The target is a DUF4259 domain-containing protein from Corynebacterium.

Target sequence: MSGWEAEVFEVESNIDLLDELADLDSESIVEEVSDLVRIAAEQGAQAEEQDNAQLAATLLAIWAGAPFSDRELAQDYPFILGLRGRGEEDIREIAAGLLEQVESDEDLDAYIEALS

Starting nanobody (VHH) binder, numbered sequentially along the chain: QVKLEESGGGLVQAGGSLRLSCAASGSLVGIKFMGWFRQAPGKEREFVADISRLGDETYYADSVKGRFTIYRDNYKNTVYLQMNSLKPEDTAVYYCNAVKRSSEEEYWGQGTQVTVSS

Here is the predicted structure of the unmutated complex.
Amino acid sequence: MSGWEAEVFEVESNIDLLDELADLDSESIVEEVSDLVRIAAEQGAQAEEQDNAQLAATLLAIWAGAPFSDRELAQDYPFILGLRGRGEEDIREIAAGLLEQVESDEDLDAYIEALS
Amino acid sequence: QVKLEESGGGLVQAGGSLRLSCAASGSLVGIKFMGWFRQAPGKEREFVADISRLGDETYYADSVKGRFTIYRDNYKNTVYLQMNSLKPEDTAVYYCNAVKRSSEEEYWGQGTQVTVSS
């Protein structure tokens, strides 16, 4: 399990986001996650909005092939792994840009590479 | 659940301007559009304007095009309606509305009164 996975998925505002995404259908989950990334890239984000944008970019990376190892979260939120293959090329580039700007001691290379 | 609170209504003379605000609180997850409807006494509630989540798509009723402008501030989770060149026929209660992407659900504020005197 990467340290980034533990860091981003354990934030309280991101658990709240996962709960809210779980109430949407698959197409709406992809659209909302994509919108969170675009809003942060185009208009900036701070506090909880920045946390949510980082989770959204990480979800896009996982759907593009990045690893995810938390079995309990995958059971609780099947869309984390269930939407593999989703995400348009332009949103993946934007998500990679967001993750490149993250200030963390953790290694994000696997996520950024998956988005490329 | 999103909660919507309107403000900025009031009494204004014809030709004047007002800016309505709709502050959203709670979760915006899954909200596709936010916008404004209005209802004059004895009439059906009618569409005024809406704006997409990103703010890049705006739509207006024909009766308000060129006079009203909708915009949003994502930092404040607030949608604004700038109303210029107001006419007595614009007198109504204005309701903020939010619509979910794949849902049949719409969310409504309590409304704010706009009265345009001649």
């Amino acid at each position: 399990m990467s340290g980034w996975e533990a860091e981003v998925f354990e934030v309280e505002s991101n658990i709240d986001l996962l709960d809210e995404l779980a109430d949407l259908d698959s197409e709406s989950i992809v659209e909302e996650v994509s919108d969170l990334v675009r809003i942060a890239a185009e208009q900036g984000a701070q506090a909880e909005e920045q946390d949510n944008a980082q989770l959204a970019a990480t979800l896009l990376a996982i759907w593009a092939g990045a690893p995810f190892s938390d079995r309990e979260l995958a059971q609780d939120y099947p869309f984390i792994l269930g939407l593999r293959g989703r995400g348009e090329e332009d949103i993946r580039e934007i998500a990679a840009g967001l993750l490149e700007q993250v200030e963390s001691d953790e290694d994000l290379d696997a996520y950024i590479e998956a988005l490329s | 659940q999103v909660k919507l609170e309107e403000s900025g209504g009031g009494l204004v003379q014809a030709g004047g301007s007002l800016r309505l605000s709709c502050a959203a609180s709670g979760s915006l997850v899954g909200i596709k559009f936010m916008g404004w409807f209005r209802q004059a006494p004895g009439k059906e509630r009618e569409f005024v304007a809406d704006i997409s989540r990103l703010g890049d798509e705006t739509y207006y009723a024909d009766s308000v095009k060129g006079r009203f402008t909708i915009y949003r501030d994502n930092y404040k989770n607030t949608v604004y309606l700038q109303m210029n060149s107001l006419k007595p026929e614009d007198t109504a209660v204005y309701y903020c509305n939010a619509v979910k992407r794949s849902s049949e659900e719409e969310y409504w504020g309590q409304g704010t009164q706009v009265t345009v005197s001649s």

Nothing here rests on measurement; every structure and every effect on binding is a prediction.

The first candidate carries L28N in the binder's CDR1, where the leucine only grazes target E32. Binding is predicted to be essentially unchanged, and the starting design remains the running best. The asparagine makes no steady contact with the target, so this side chain probably contributes little to the interface.

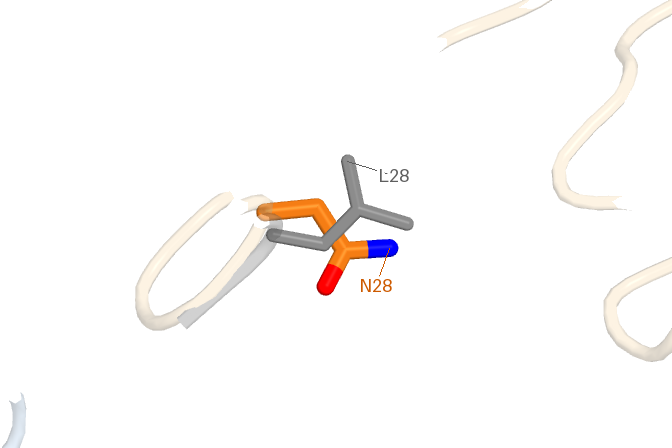
The L28N edit, with no target residue near enough to draw; close-ups show the old side chain in gray, the new one in orange and target residues in blue. Each close-up shows one of several predicted models, with close polar atoms joined by dashes; only those that persist from model to model count as bonds in the text.

S27F replaces a CDR1 serine that hydrogen-bonds to target E20. The edit is expected to hurt and is not kept. The candidate cannot be placed on the target with confidence, so its contacts are unknown. A bulky ring with no hydroxyl is plausibly a poor partner for the glutamate.

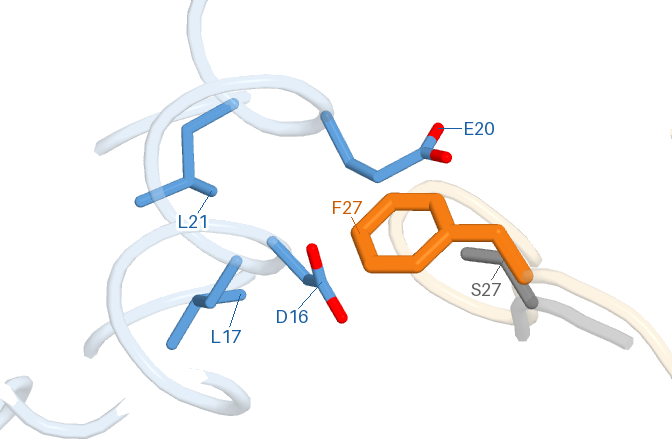
The S27F edit with target D16, L17, E20 and L21.

In CDR2, L54V shortens a leucine that lies against target R38 and I39. This candidate is predicted to bind more tightly and becomes the running best. The valine packs against target D35 and R38, and its compact, β-branched side chain may sit more comfortably on this stretch of helix.

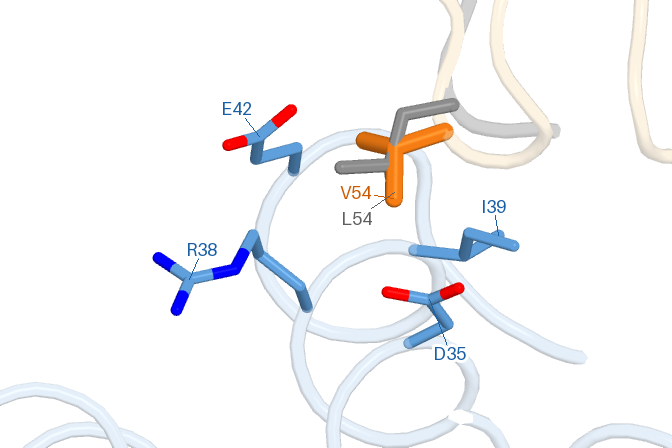
The L54V edit with target D35, R38, I39 and E42.

G30A/R101Y alters two loops. In CDR1, the backbone of G30 hydrogen-bonds to target E32. In CDR3, R101 rests on target S28 and E31 and forms salt bridges with E31, E32 and D35. The pair is predicted to destabilize the complex severely and is discarded. No reliable binding mode emerges. Tyrosine cannot supply the arginine's charge, and alanine may crowd the glycine's site, but the two effects cannot be separated.

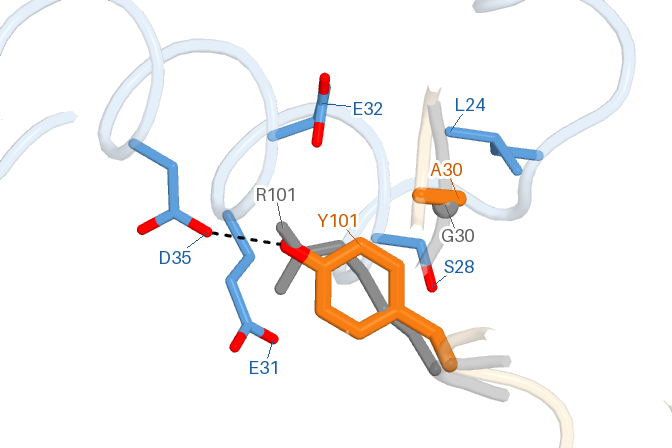
The R101Y and G30A edits with target L24, S28, E31, E32 and D35.

V99K/S102G changes CDR3, where V99 has no steady target contact and S102, in the running best, only brushes target D25 and S28. Together the edits are predicted to improve binding, and both are carried forward. K99 also stays clear of the target, G102 grazes S28, and binder framework residue N74 regains a hydrogen bond to target Q43 seen in the starting design. Added positive charge may suit this acidic target, or glycine may relax the loop; neither edit can be credited alone.

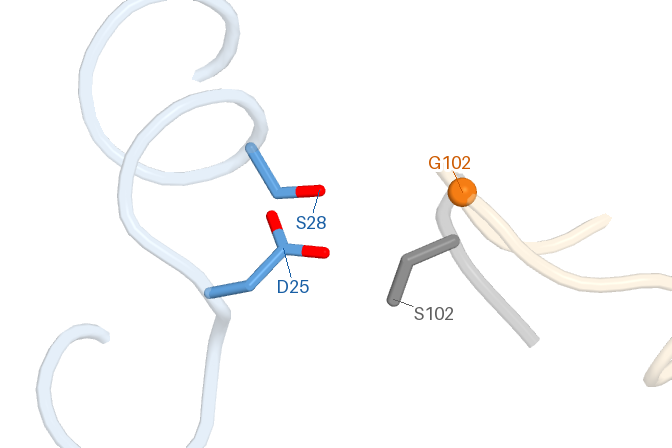
The S102G edit with target D25 and S28.

K32Y replaces a CDR1 lysine in marginal contact with target E31. Weaker binding is predicted, so the lysine stays. The tyrosine finds no steady partner, and binder R101 stops packing against target E32. Even a loosely placed positive charge may be useful beside these carboxylates.

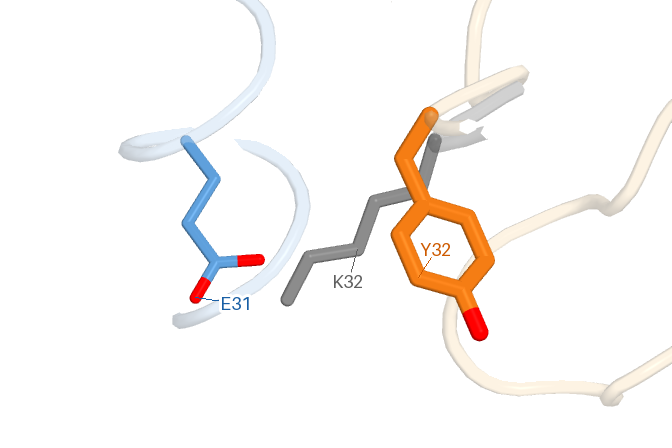
The K32Y edit with target E31.

V54F puts an aromatic ring in place of the CDR2 valine, which at this stage packs against target D35 and R38 and hydrogen-bonds to Q43 through its backbone. The edit is predicted to be strongly deleterious and is dropped. The model gives no trustworthy placement of the binder. Since valine also outperforms leucine, limited room is a likely explanation.

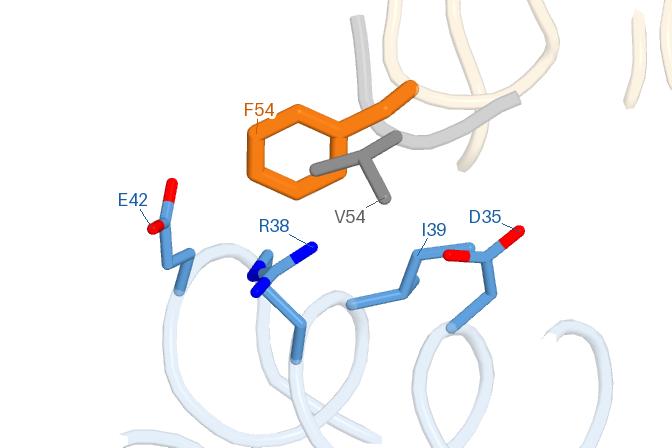
The V54F edit with target D35, R38, I39 and E42.

F33A removes the ring from a CDR1 residue that has no steady contact with the target. The candidate is predicted to bind much more tightly and takes over as the running best. The alanine makes no steady contact either, although binder V54 now also packs against target I39. The contacts hardly explain so large a gain; the missing bulk may let neighboring loops settle differently.

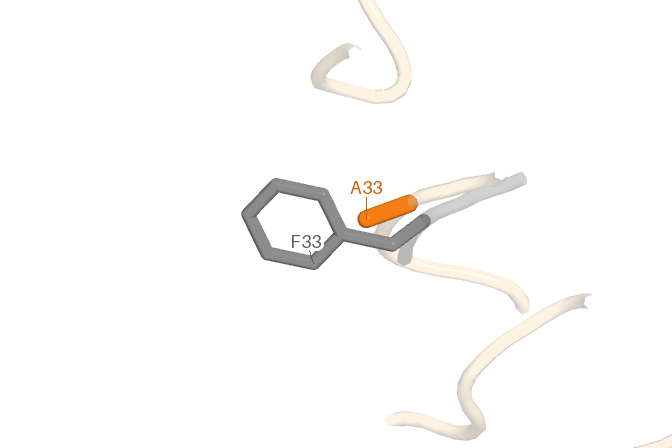
The F33A edit, with no target residue near enough to draw.

The next candidate is I31V/R101M. Binder I31, in CDR1, just reaches target E32, while R101 packs against target S28, E31 and E32 and makes its three salt bridges. These edits are expected to hurt greatly, and neither is retained. V31 grazes E32 as before, and M101 keeps all of the arginine's packing partners but none of its salt bridges. Lost charge is the likeliest cause, though I31V may contribute.

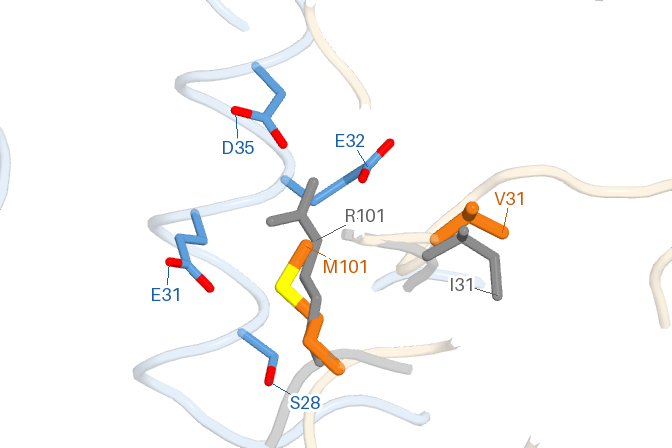
The R101M and I31V edits with target S28, E31, E32 and D35.

G30D/R53K changes two binder residues that engage target E32: G30 through its backbone, and R53, in CDR2, through a salt bridge. R53 also leans on target D35. The pair is predicted to impair binding sharply and is set aside. D30 loses the hydrogen bond and only skims target L24, while K53 keeps the salt bridge but leaves D35. The binder's S27 lets go of target E20, as its V29 gains contact with target L24 and its Y75 with I39 and G44. Repulsion between the aspartate and the acidic surface could drive this shift, but the lysine may share responsibility.

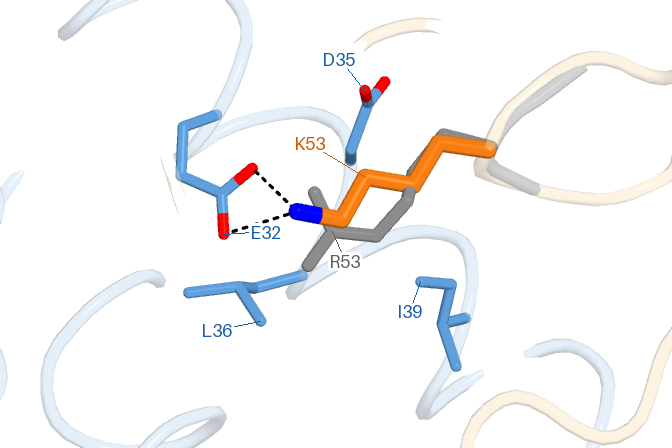
The R53K edit with target E32, D35, L36 and I39.

S27H exchanges the CDR1 serine that hydrogen-bonds to target E20 for a polar ring. Much weaker binding is predicted, and the serine is retained. The histidine scarcely reaches E20, and new packing of binder R53 on target I39 and binder Y75 on target G44 does not compensate. Taken with S27F, this suggests that the site needs a small hydrogen-bonding group.

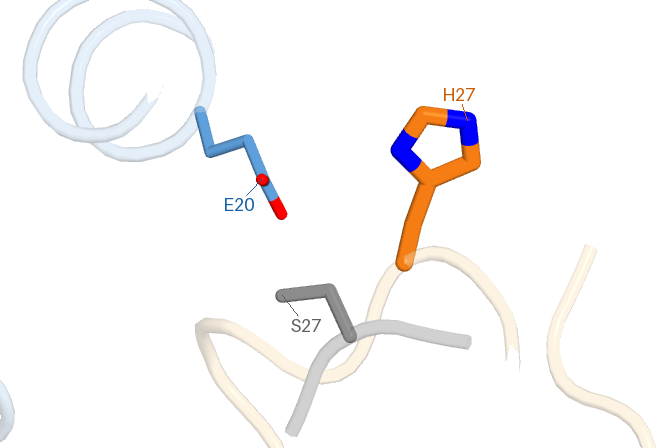
The S27H edit with target E20.

V29H/V54I replaces two binder valines. V29, in CDR1, packs against target E20 and E32; V54 packs against target D35, R38 and I39 and has its backbone bond to Q43. The combination is predicted to destabilize the complex greatly and is not adopted. Its binding geometry is too uncertain to assign contacts. Both replacements are larger than valine, so crowding at either site is possible.

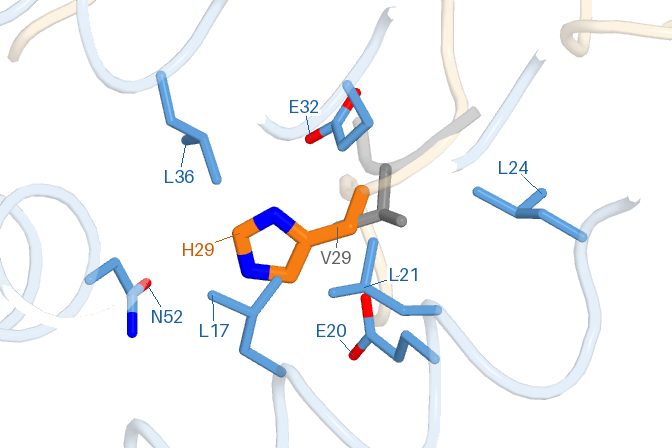
The V29H edit with target L17, E20, L21, L24, E32, L36 and N52.

R101T, made alone, shortens the CDR3 residue that lies along target S28, E31 and E32 and pairs with the charges of E31, E32 and D35. It is predicted to be highly deleterious, and the arginine stays. Threonine touches S28 and hydrogen-bonds to E31 but forms no salt bridge. In line with the methionine and tyrosine candidates, this acidic cluster appears to need a long, positively charged side chain.

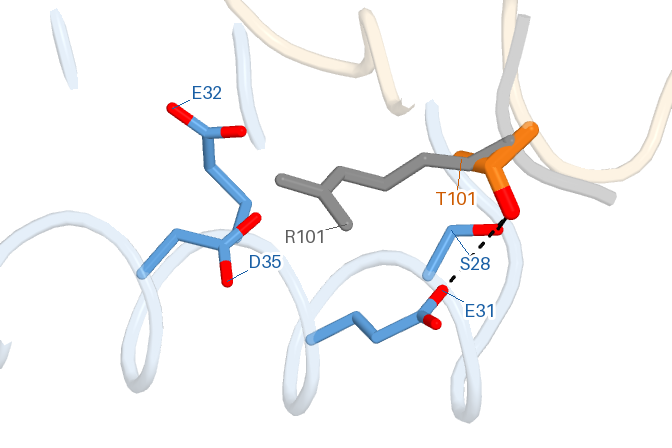
The R101T edit with target S28, E31, E32 and D35.

R53I substitutes a hydrophobic residue for the CDR2 arginine that forms a salt bridge with target E32 and packs against D35. The edit is predicted to impair binding and is rejected. Isoleucine preserves the D35 contact, so the lost salt bridge probably accounts for the cost, which is smaller than that of R101T.

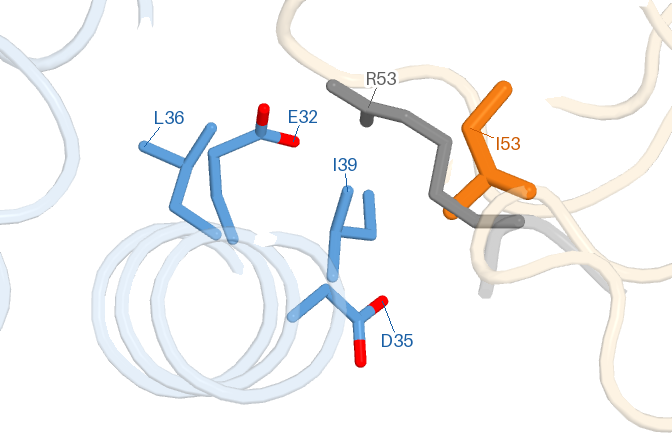
The R53I edit with target E32, D35, L36 and I39.

G102L adds a side chain in CDR3, where the glycine lightly touches target D25 and S28. This candidate is predicted to bind more weakly, leaving the running best unchanged. The leucine packs against D25, and binder Y75 gains contact with target Q43. Covering a carboxylate with a nonpolar group may cost more in lost hydration than the packing returns.

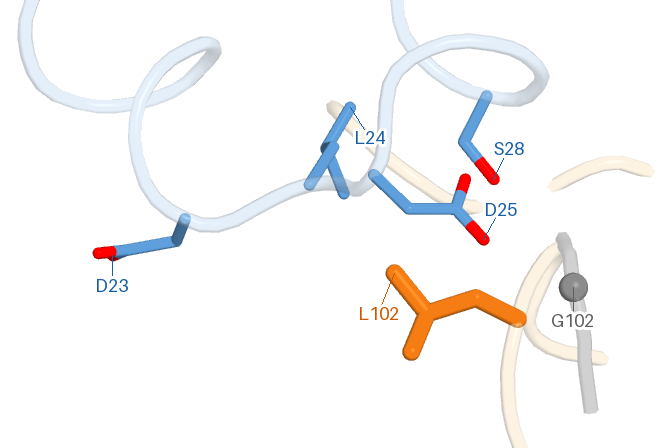
The G102L edit with target D23, L24, D25 and S28.

V29I/V54L adds one carbon to each of two binder residues: V29, which rests on target E20 and E32, and V54, which contacts target D35, R38, I39 and Q43. A large loss of binding is predicted, and both valines remain. I29 keeps its partners and also reaches target L17 and L36, whereas L54 holds R38 and I39 but loses D35 and the backbone bond to Q43. The extra hydrophobic contact may come at the price of a poorer overall fit, though this pair alone cannot show which edit is responsible.

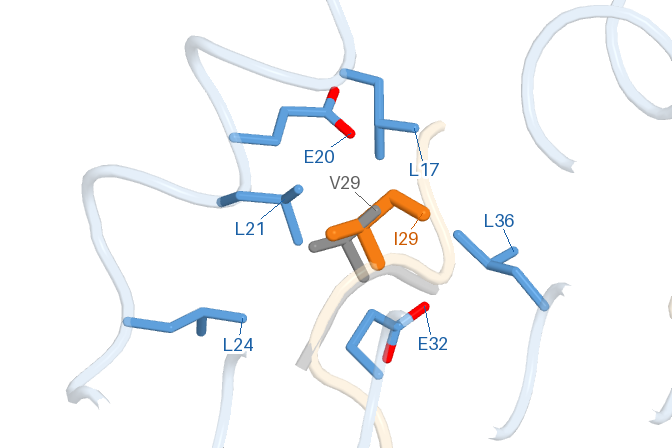
The V29I edit with target L17, E20, L21, L24, E32 and L36.

G102H places a polar ring at the CDR3 position where glycine skims target D25 and S28. The edit is predicted to be neutral and is not carried forward. Histidine packs against target E27, S28 and E31 and hydrogen-bonds to E31, while binder V29 gains contact with target L24. The position evidently has room for a large residue, and polarity may explain why histidine is tolerated better than leucine, but the added contacts bring no clear benefit.

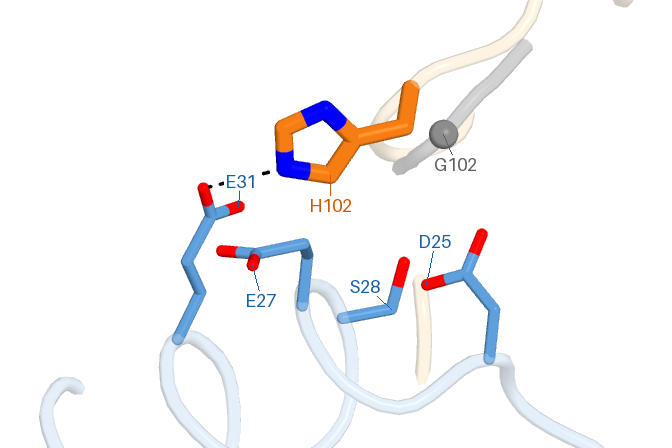
The G102H edit with target D25, E27, S28 and E31.

V54L alone restores the original CDR2 leucine in place of the valine that packs against target D35, R38 and I39 and bonds to Q43. The reversion is expected to hurt and is not kept. Leucine retains R38, I39 and the backbone bond but loses D35, despite new packing of binder V29 on target L17 and binder R53 on target I39. This again points to a better fit for valine. The milder penalty than for V29I/V54L suggests that V29I adds a cost of its own in that pair.

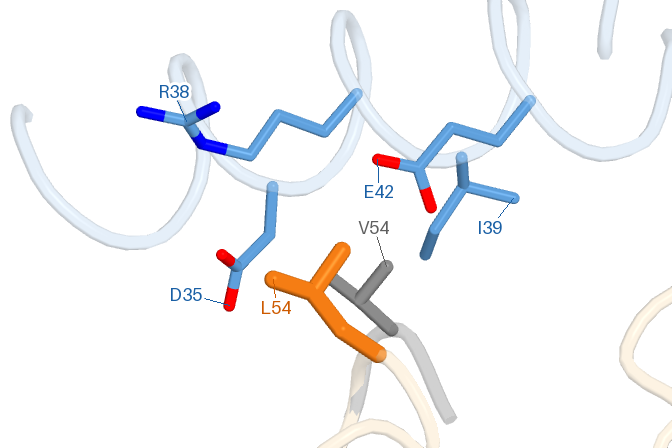
The V54L edit with target D35, R38, I39 and E42.

The best design overall carries F33A/L54V/V99K/S102G. It has a confidently modelled interface and is predicted to bind much more tightly than the starting nanobody.

Its sequence is: QVKLEESGGGLVQAGGSLRLSCAASGSLVGIKAMGWFRQAPGKEREFVADISRVGDETYYADSVKGRFTIYRDNYKNTVYLQMNSLKPEDTAVYYCNAKKRGSEEEYWGQGTQVTVSS

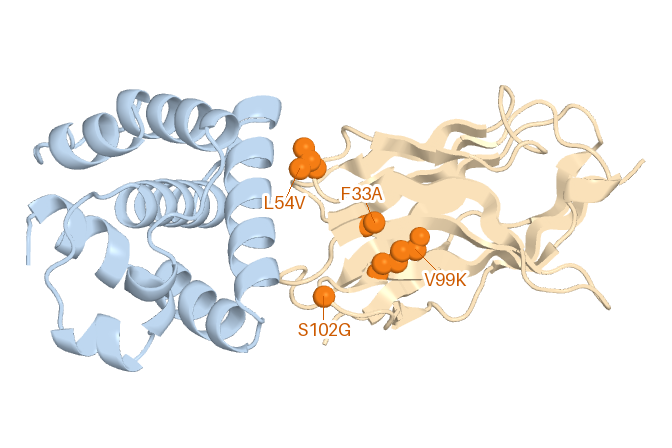
The whole final complex, with the target in pale blue, the binder in pale orange and side chains that differ from the start as orange spheres.

The predictions favor a binder that meets the target's acidic helical surface with positive charge. Binder R101 bridges target E31, E32 and D35, and R53 adds a second salt bridge to E32; neither neutral packing at 53 nor a short hydrogen-bonding residue at 101 is an adequate substitute. Lysine is also preferred to tyrosine at binder position 32.

Around these charges, the predictions favor small residues. Binder S27 hydrogen-bonds to target E20, V29 packs against E20 and E32, and the G30 backbone bonds to E32, although edits at 29 and 30 are tested only in pairs. Binder V54 fits against target D35, R38 and I39 with a backbone bond to Q43, and framework N74 also rests on I39. Away from direct contact, alanine is strongly favored over phenylalanine at binder position 33, and K99 and G102 are supported as a pair.

The changes to avoid are loss of either interface arginine, rings at binder position 27, leucine or phenylalanine at 54, leucine at 102 and, less certainly, larger residues at 29 or 30. Additional contacts do not by themselves improve predicted binding to this target.